Target, a rhodanese-related sulfurtransferase from Alphaproteobacteria: MDNNDLDWLANWYVRECNNDWEHSYGIKIDTLDNPGWTIEIDLRETSLEGRPFEAKHGEPARDLDEWRELGSWWAAKADGVRFKAACGPTDLSSVIGVFRQWVESQKT

Starting binder, a nanobody: QLQLVESGGGLVQAGGSMRLSCAASGSISKSVMGWHRQAPGKQRELVAAIIFDITLYDDSVKGRFTISRDNTKNTVYLQMNSLKVEDTAVYYCARDFLLPGYRDYWGQGTQVTVSS

The predicted pose of the binder on its target:
């Protein structure tokens, strides 16, 4: 079992490679100027395509001043085609963990 | 210096619709943008935020308001439907900084008045 979320993501990537997805789609990580990170994972042709994800966020979401005060925040959604998340500068592992938890919850 | 200018406010009957616009003087494609409102005698409150492609809403406006962004026009919108008298407020656009010690960038505000 992978001990950290980045290693887990790398292994998930290898498992989902099918000679097409990794050529046409894949994973993108980028920065925000607020500051923070984004992650976008194309789900088409992966085991997650079309799977339900209830949009969620770190606490507390109703007041961005509270997120500013904490210096730590994240939000995530998926629409069956893409998983998308955004987070604070130290929260990238947290959003990868959100994706990991979702993937693991879809196992049977 | 980023500048934000709100427009589209005014008087509207309860049950009506209104669209607010927030024009930014520079790129907002990598920014967290928010609409906030302040009613007379109340504290300013978050109404909606757009974070990357993720939208968040105060419970009082869910299903009635929609935040959106056009990055080619550097503009954020708030579509307000099924307006209630309780929605009467000055609406502010902001670029919200989410790290301690940082200040948000705010527009001047636009008045929305919902009459019964």
């Amino acid at each position: 079992m992978d001990n950290n979320d980045l290693d887990w993501l790398a292994n998930w990537y290898v498992r989902e490679c099918n000679n097409d997805w990794e050529h046409s789609y894949g994973i993108k990580i980028d920065t925000l100027d607020n500051p923070g990170w984004t992650i976008e994972i194309d789900l088409r042709e992966t085991s997650l395509e079309g799977r339900p994800f209830e949009a969620k966020h770190g606490e507390p979401a109703r007041d961005l001043d509270e997120w500013r005060e904490l210096g730590s925040w994240w939000a995530a959604k998926a629409d069956g085609v893409r998983f998308k998340a955004a987070c604070g500068p130290t929260d990238l592992s947290s959003v990868i963990g959100v994706f990991r938890q979702w993937v693991e919850s879809q196992k049977t | 210096q980023l500048q934000l200018v709100e427009s589209g406010g005014g008087l509207v009957q309860a049950g009506g619709s209104m669209r607010l616009s927030c024009a930014a003087s520079g790129s907002i494609s990598k920014s967290v943008m928010g609409w906030h409102r302040q009613a007379p005698g109340k504290q300013r409150e978050l109404v909606a935020a757009i974070i990357f492609d993720i939208t968040l809403y105060d419970d009082s406006v869910k299903g009635r308001f929609t935040i959106s962004r056009d990055n080619t026009k550097n503009t954020v919108y708030l579509q307000m439907n099924s307006l209630k008298v309780e929605d009467t407020a000055v609406y502010y656009c902001a670029r919200d900084f989410l790290l301690p010690g940082y200040r948000d960038y705010w527009g001047q505000g636009t008045q929305v008045t919902v009459s019964s």

The target site centres on a hydrophobic patch of Leu64, Trp67 and Trp73, beside a loop carrying Asp33, Asn34 and Pro35. Nearby, a target helix presents Arg68, and strands present Thr38, Lys77 and Lys84. All structures and effects described here are model predictions, untested by experiment.

## Mutant 1: D53E

Binder Asp53, in CDR2, forms a salt bridge with target Lys84 and a backbone hydrogen bond to Lys77. The D53E substitution is predicted to leave affinity about the same. Glutamate keeps both interactions, so its extra length seems immaterial. The starting design remains the incumbent, the best so far.

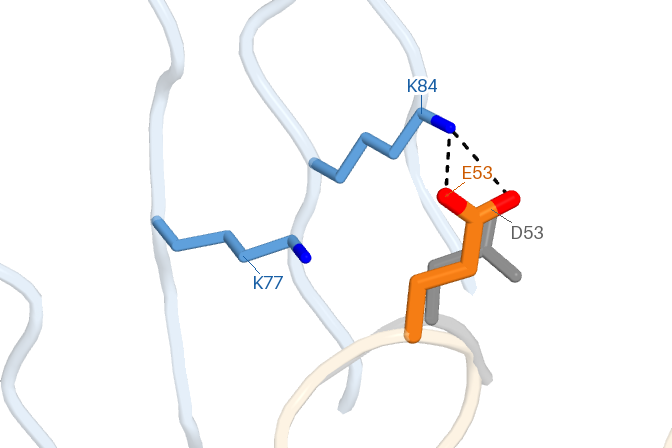
D53E beside target Lys77 and Lys84, with the old side chain gray, the new one orange and target residues blue. Here and below, any dashes link polar atoms that lie close in one sampled model; the text follows the consensus of the predictions, so the two can differ.

## Mutant 2: V32L and F97Y

Binder Val32, in CDR1, touches target Asn34 and Trp73, while the backbone of CDR3 Phe97 hydrogen-bonds to target Arg68. The pair pushes predicted binding essentially nowhere. Leu32 exchanges its packing partners for target Leu64, and Tyr97 rests against target Asn34 and Pro35, apparently an even trade.

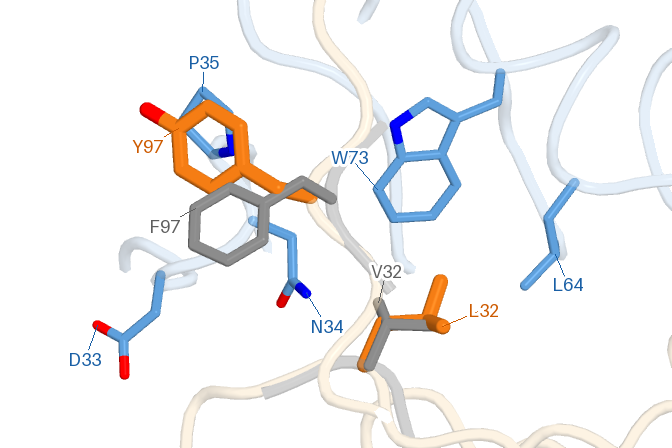
V32L and F97Y with target Asn34, Pro35, Leu64 and Trp73.

## Mutant 3: I54W and L98E

Binder Ile54 lies on the target strands around Ala75 and Ala85. Binder Leu98 touches target Leu64 and Trp73 and pairs with the Asn34 backbone. These substitutions yield a binder expected to grip less firmly than the incumbent. Trp54 stays on the strands, but Glu98 leaves the hydrophobic patch. Either the added bulk or the added charge could be responsible.

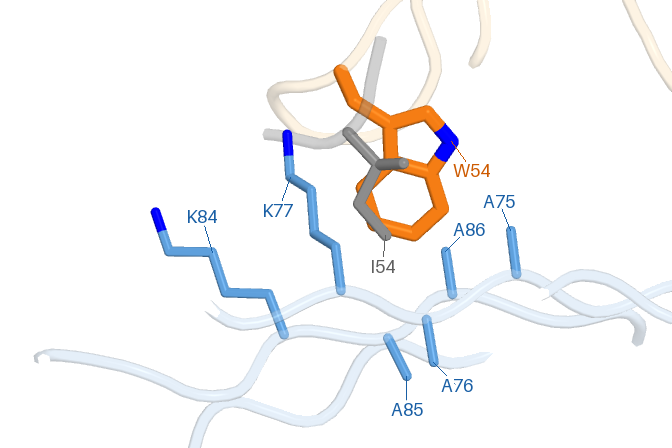
I54W with target Ala75, Lys77, Lys84 and Ala85.

## Mutant 4: D104Y

Binder Asp104, in CDR3, forms a salt bridge with target Arg68 but sits near the like-charged Asp65. With D104Y, modelled binding appears unaffected. Tyrosine lies against Arg68 and hydrogen-bonds to it, which, with relief of repulsion, may offset the lost bridge.

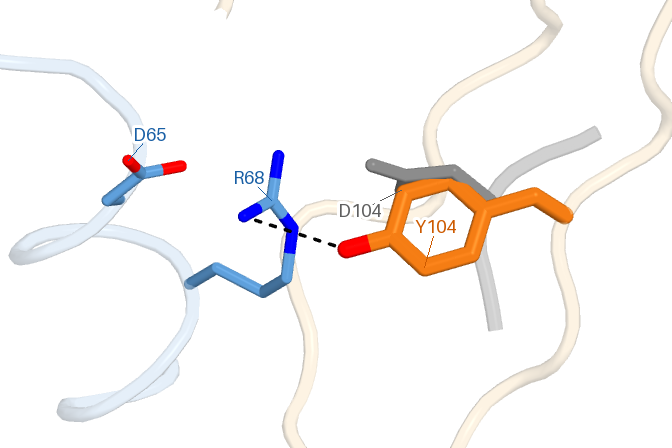
D104Y with target Asp65 and Arg68.

## Mutant 5: F52G

Binder Phe52, in CDR2, rests on target Thr38 and Lys84. The F52G mutant shows reduced predicted binding. Glycine makes no lasting contact, suggesting that the ring provides useful cover for these strands.

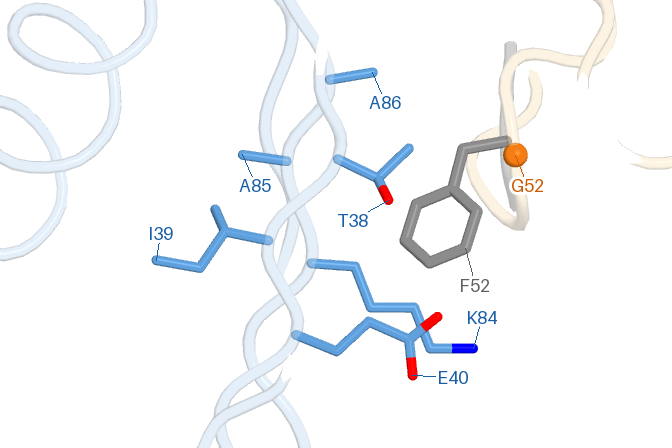
F52G with target Thr38, Glu40 and Lys84.

## Mutant 6: L98Y

Binder Leu98, in CDR3, contacts target Asn34, Leu64 and Trp73. For L98Y, we expect binding on par with the incumbent's. Tyrosine loses the backbone bond to Asn34 but meets target Trp67 and Trp73, plausibly replacing one form of hydrophobic packing with another.

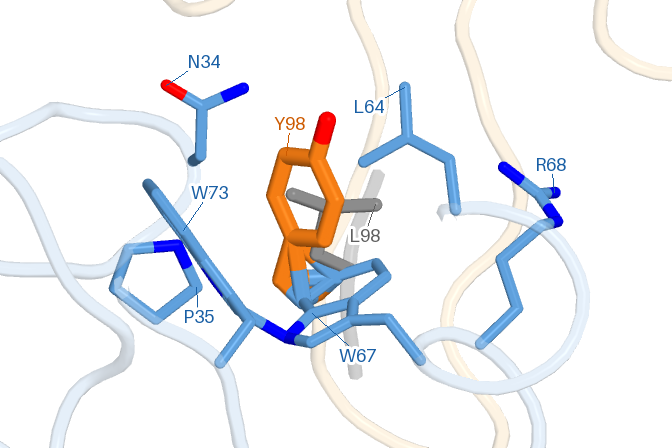
L98Y with target Asn34, Leu64, Trp67 and Trp73.

## Mutant 7: F97S

Binder Phe97 engages target Arg68 through its backbone. The F97S substitution spares predicted affinity. Serine only grazes target Asn34 and Trp73, while binder Leu99 gains contact with that tryptophan. The ring appears dispensable in this setting.

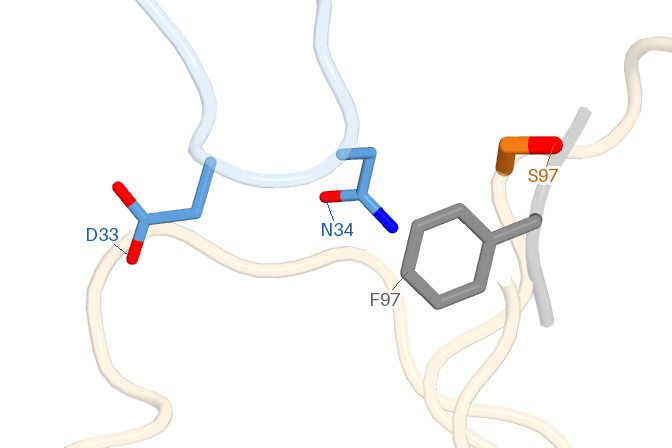
F97S with target Asp33 and Asn34.

## Mutant 8: F97M and L98D

Binder Phe97 bonds to target Arg68, and its neighbour Leu98 covers the hydrophobic patch. Together, these substitutions move computed binding neither up nor down. Asp98 has no stable partner, but Met97 settles onto target Trp67 and Trp73, perhaps taking over the leucine's role.

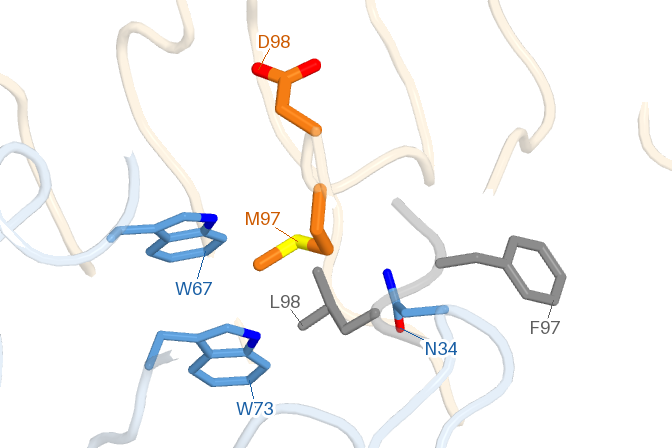
F97M and L98D with target Asn34, Trp67 and Trp73, the old binder superimposed on the new pose.

## Mutant 9: F97Y

Binder Phe97, whose backbone bonds to target Arg68, now changes to tyrosine alone. The resulting binder is predicted to grip about as firmly as the incumbent. Tyrosine keeps that bond and adds packing against target Asn34, which seems to contribute little.

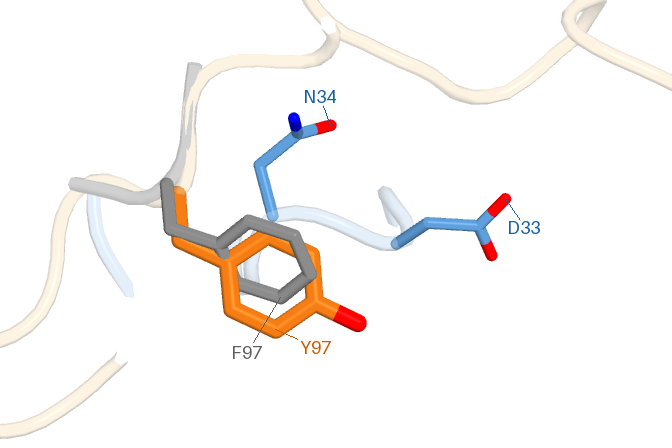
F97Y with target Asp33 and Asn34.

## Mutant 10: L99Y

Binder Leu99, in CDR3, touches target Pro35. In the presence of L99Y, modelled binding appears enhanced. Tyrosine retains Pro35 and reaches target Gly71 and Pro89. Aromatic rings pack well against prolines, which may explain the gain. This mutant becomes the incumbent.

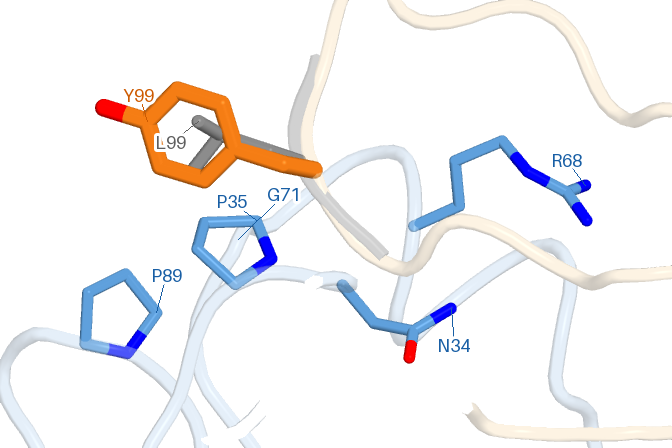
L99Y with target Pro35, Gly71 and Pro89.

## Mutant 11: V32F and D53E

In the incumbent, binder Val32 contacts only target Asn34, while binder Asp53 engages target Lys77 and Lys84. The double mutant shows improved predicted binding. Phe32 keeps a backbone bond to Asn34 and spans target Leu64, Trp67 and Trp73, whereas Glu53 loses the Lys84 salt bridge. Because D53E alone is neutral in the starting design, fuller coverage of the patch is the likelier cause. Both substitutions join L99Y in the incumbent.

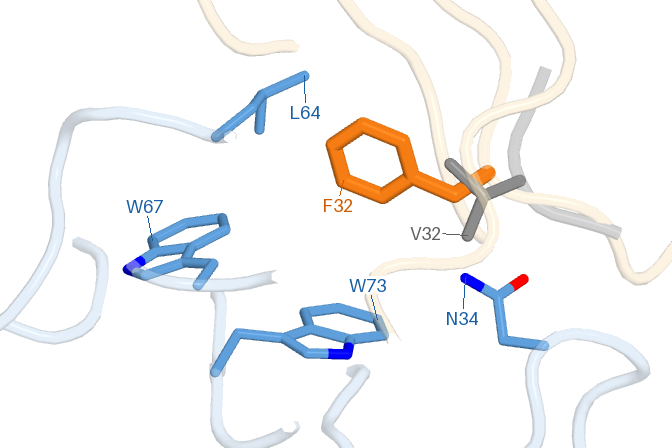
V32F with target Asn34, Leu64, Trp67 and Trp73.

## Mutant 12: R95W

Binder Arg95, in CDR3, forms a salt bridge with target Asp33 and hydrogen-bonds to both Asp33 and Asn34. For R95W, we expect binding far weaker than the incumbent's. Tryptophan finds no consistent contact, probably because it cannot supply the charge and hydrogen-bond geometry that suit this acidic loop.

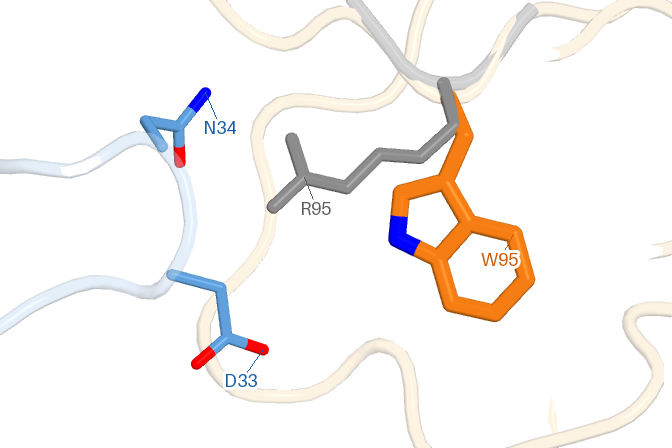
R95W with target Asp33 and Asn34.

## Mutant 13: F32V

Binder Phe32 lies across target Leu64, Trp67 and Trp73. The F32V reversion severely compromises predicted affinity. Valine keeps the backbone bond to target Asn34 but falls short of the patch. With binder Glu53 retained, this isolates the value of the phenylalanine side chain.

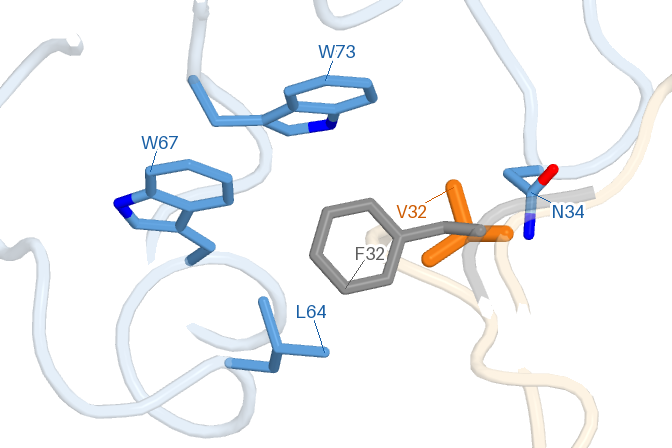
F32V with target Asn34, Leu64, Trp67 and Trp73.

## Mutant 14: F97G

Binder Phe97 now lies against target Asn34 and bonds to it through the backbone. F97G pushes predicted binding downward. Glycine bonds to target Arg68 instead, and binder Arg95 loses hydrogen bonds to the target loop. Serine is tolerated in the starting design, so the cost may reflect glycine's flexibility or the ring's altered role in this incumbent.

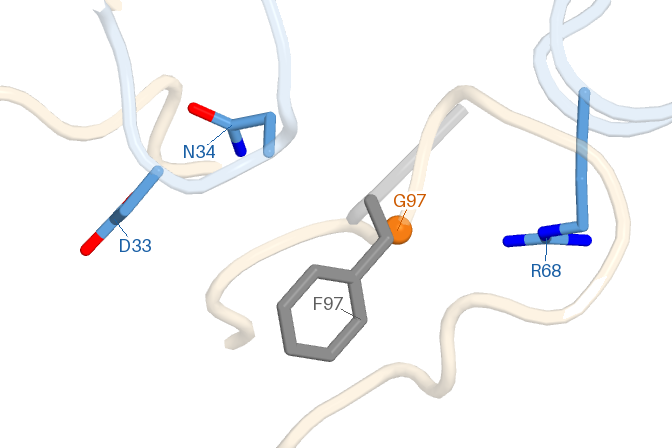
F97G with target Asp33, Asn34 and Arg68.

## Mutant 15: E53D and Y102R

Binder Glu53 makes a backbone bond to target Lys77, and CDR3 Tyr102 only brushes target Asn34 and Pro35. The pair yields a binder modelled to hold less firmly than the incumbent. Asp53 regains the bridge to target Lys84, Arg102 remains peripheral, and binder Arg95 loses hydrogen bonds. Arg102 may disturb CDR3, although neither substitution is isolated here.

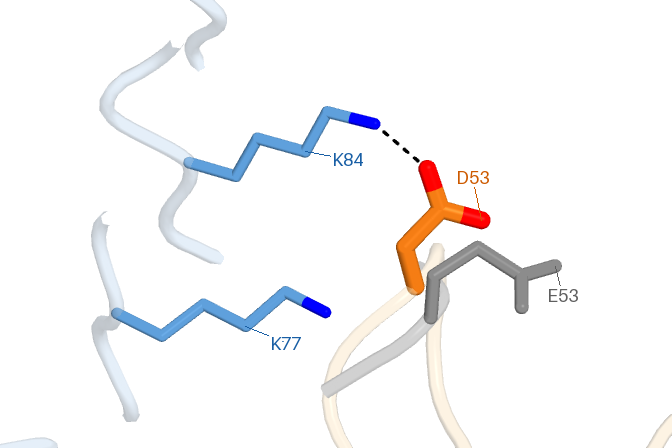
E53D with target Lys77 and Lys84.

## Mutant 16: D96T

Binder Asp96, in CDR3, forms a salt bridge with target Arg68, touches Leu64 and makes a backbone bond to Asn34. With D96T, computed binding appears diminished. Threonine keeps only the backbone bond, suggesting that the negative charge matters.

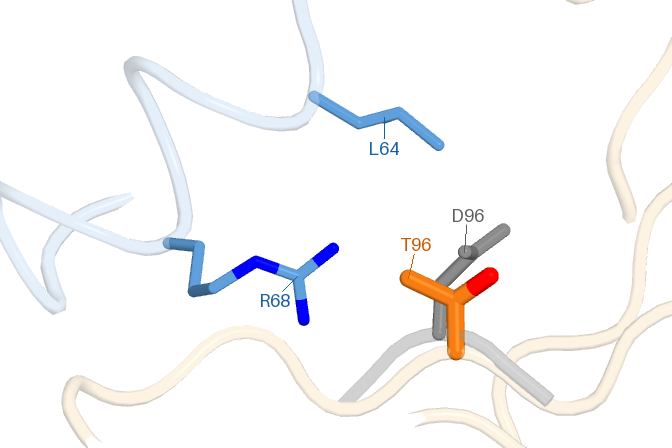
D96T with target Leu64 and Arg68.

## Mutant 17: F52M and Y99D

Binder Phe52 covers target Thr38, Glu40 and Lys84, while binder Tyr99 meets target Pro35 and Pro89. This mutant shows sharply reduced predicted binding. Met52 retains only Thr38, and Asp99 disengages. Losing either aromatic surface could contribute, and their shares cannot be separated.

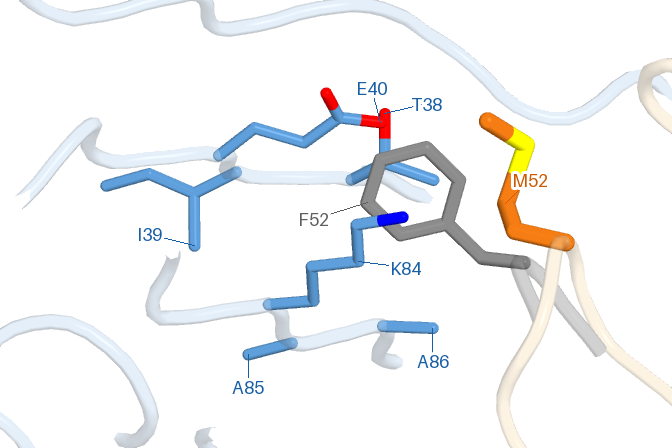
F52M with target Thr38, Glu40 and Lys84.

## Final design and target preferences

The best design carries V32F, D53E and L99Y: QLQLVESGGGLVQAGGSMRLSCAASGSISKSFMGWHRQAPGKQRELVAAIIFEITLYDDSVKGRFTISRDNTKNTVYLQMNSLKVEDTAVYYCARDFLYPGYRDYWGQGTQVTVSS

Its interface is modelled with confidence, and its predicted binding is far better than the starting design's.

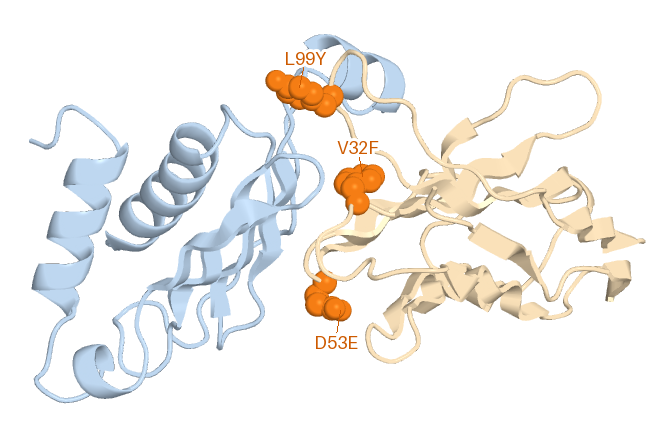
The final complex, with the target pale blue, the binder pale orange and side chains that differ from the start as orange spheres.

The predictions favor aromatic side chains at three binder positions: Phe32 on the target's Leu64, Trp67 and Trp73 patch, Tyr99 against target Pro35 and Pro89, and Phe52 over target Thr38 and Lys84. They also favor complementary charges, with binder Arg95 facing target Asp33 and binder Asp96 facing target Arg68.

Binder positions 53, 97, 98 and 104 are more permissive, at least in the starting design. Either acid serves at 53, and keeping a hydrophobic residue at 97 or 98 on the patch appears preferable. The predictions argue against valine at 32, glycine at 52 or 97, and neutral replacements for the charges at 95 and 96. They also disfavor I54W with L98E, E53D with Y102R, and especially F52M with Y99D, though the evidence there applies only to the pairs.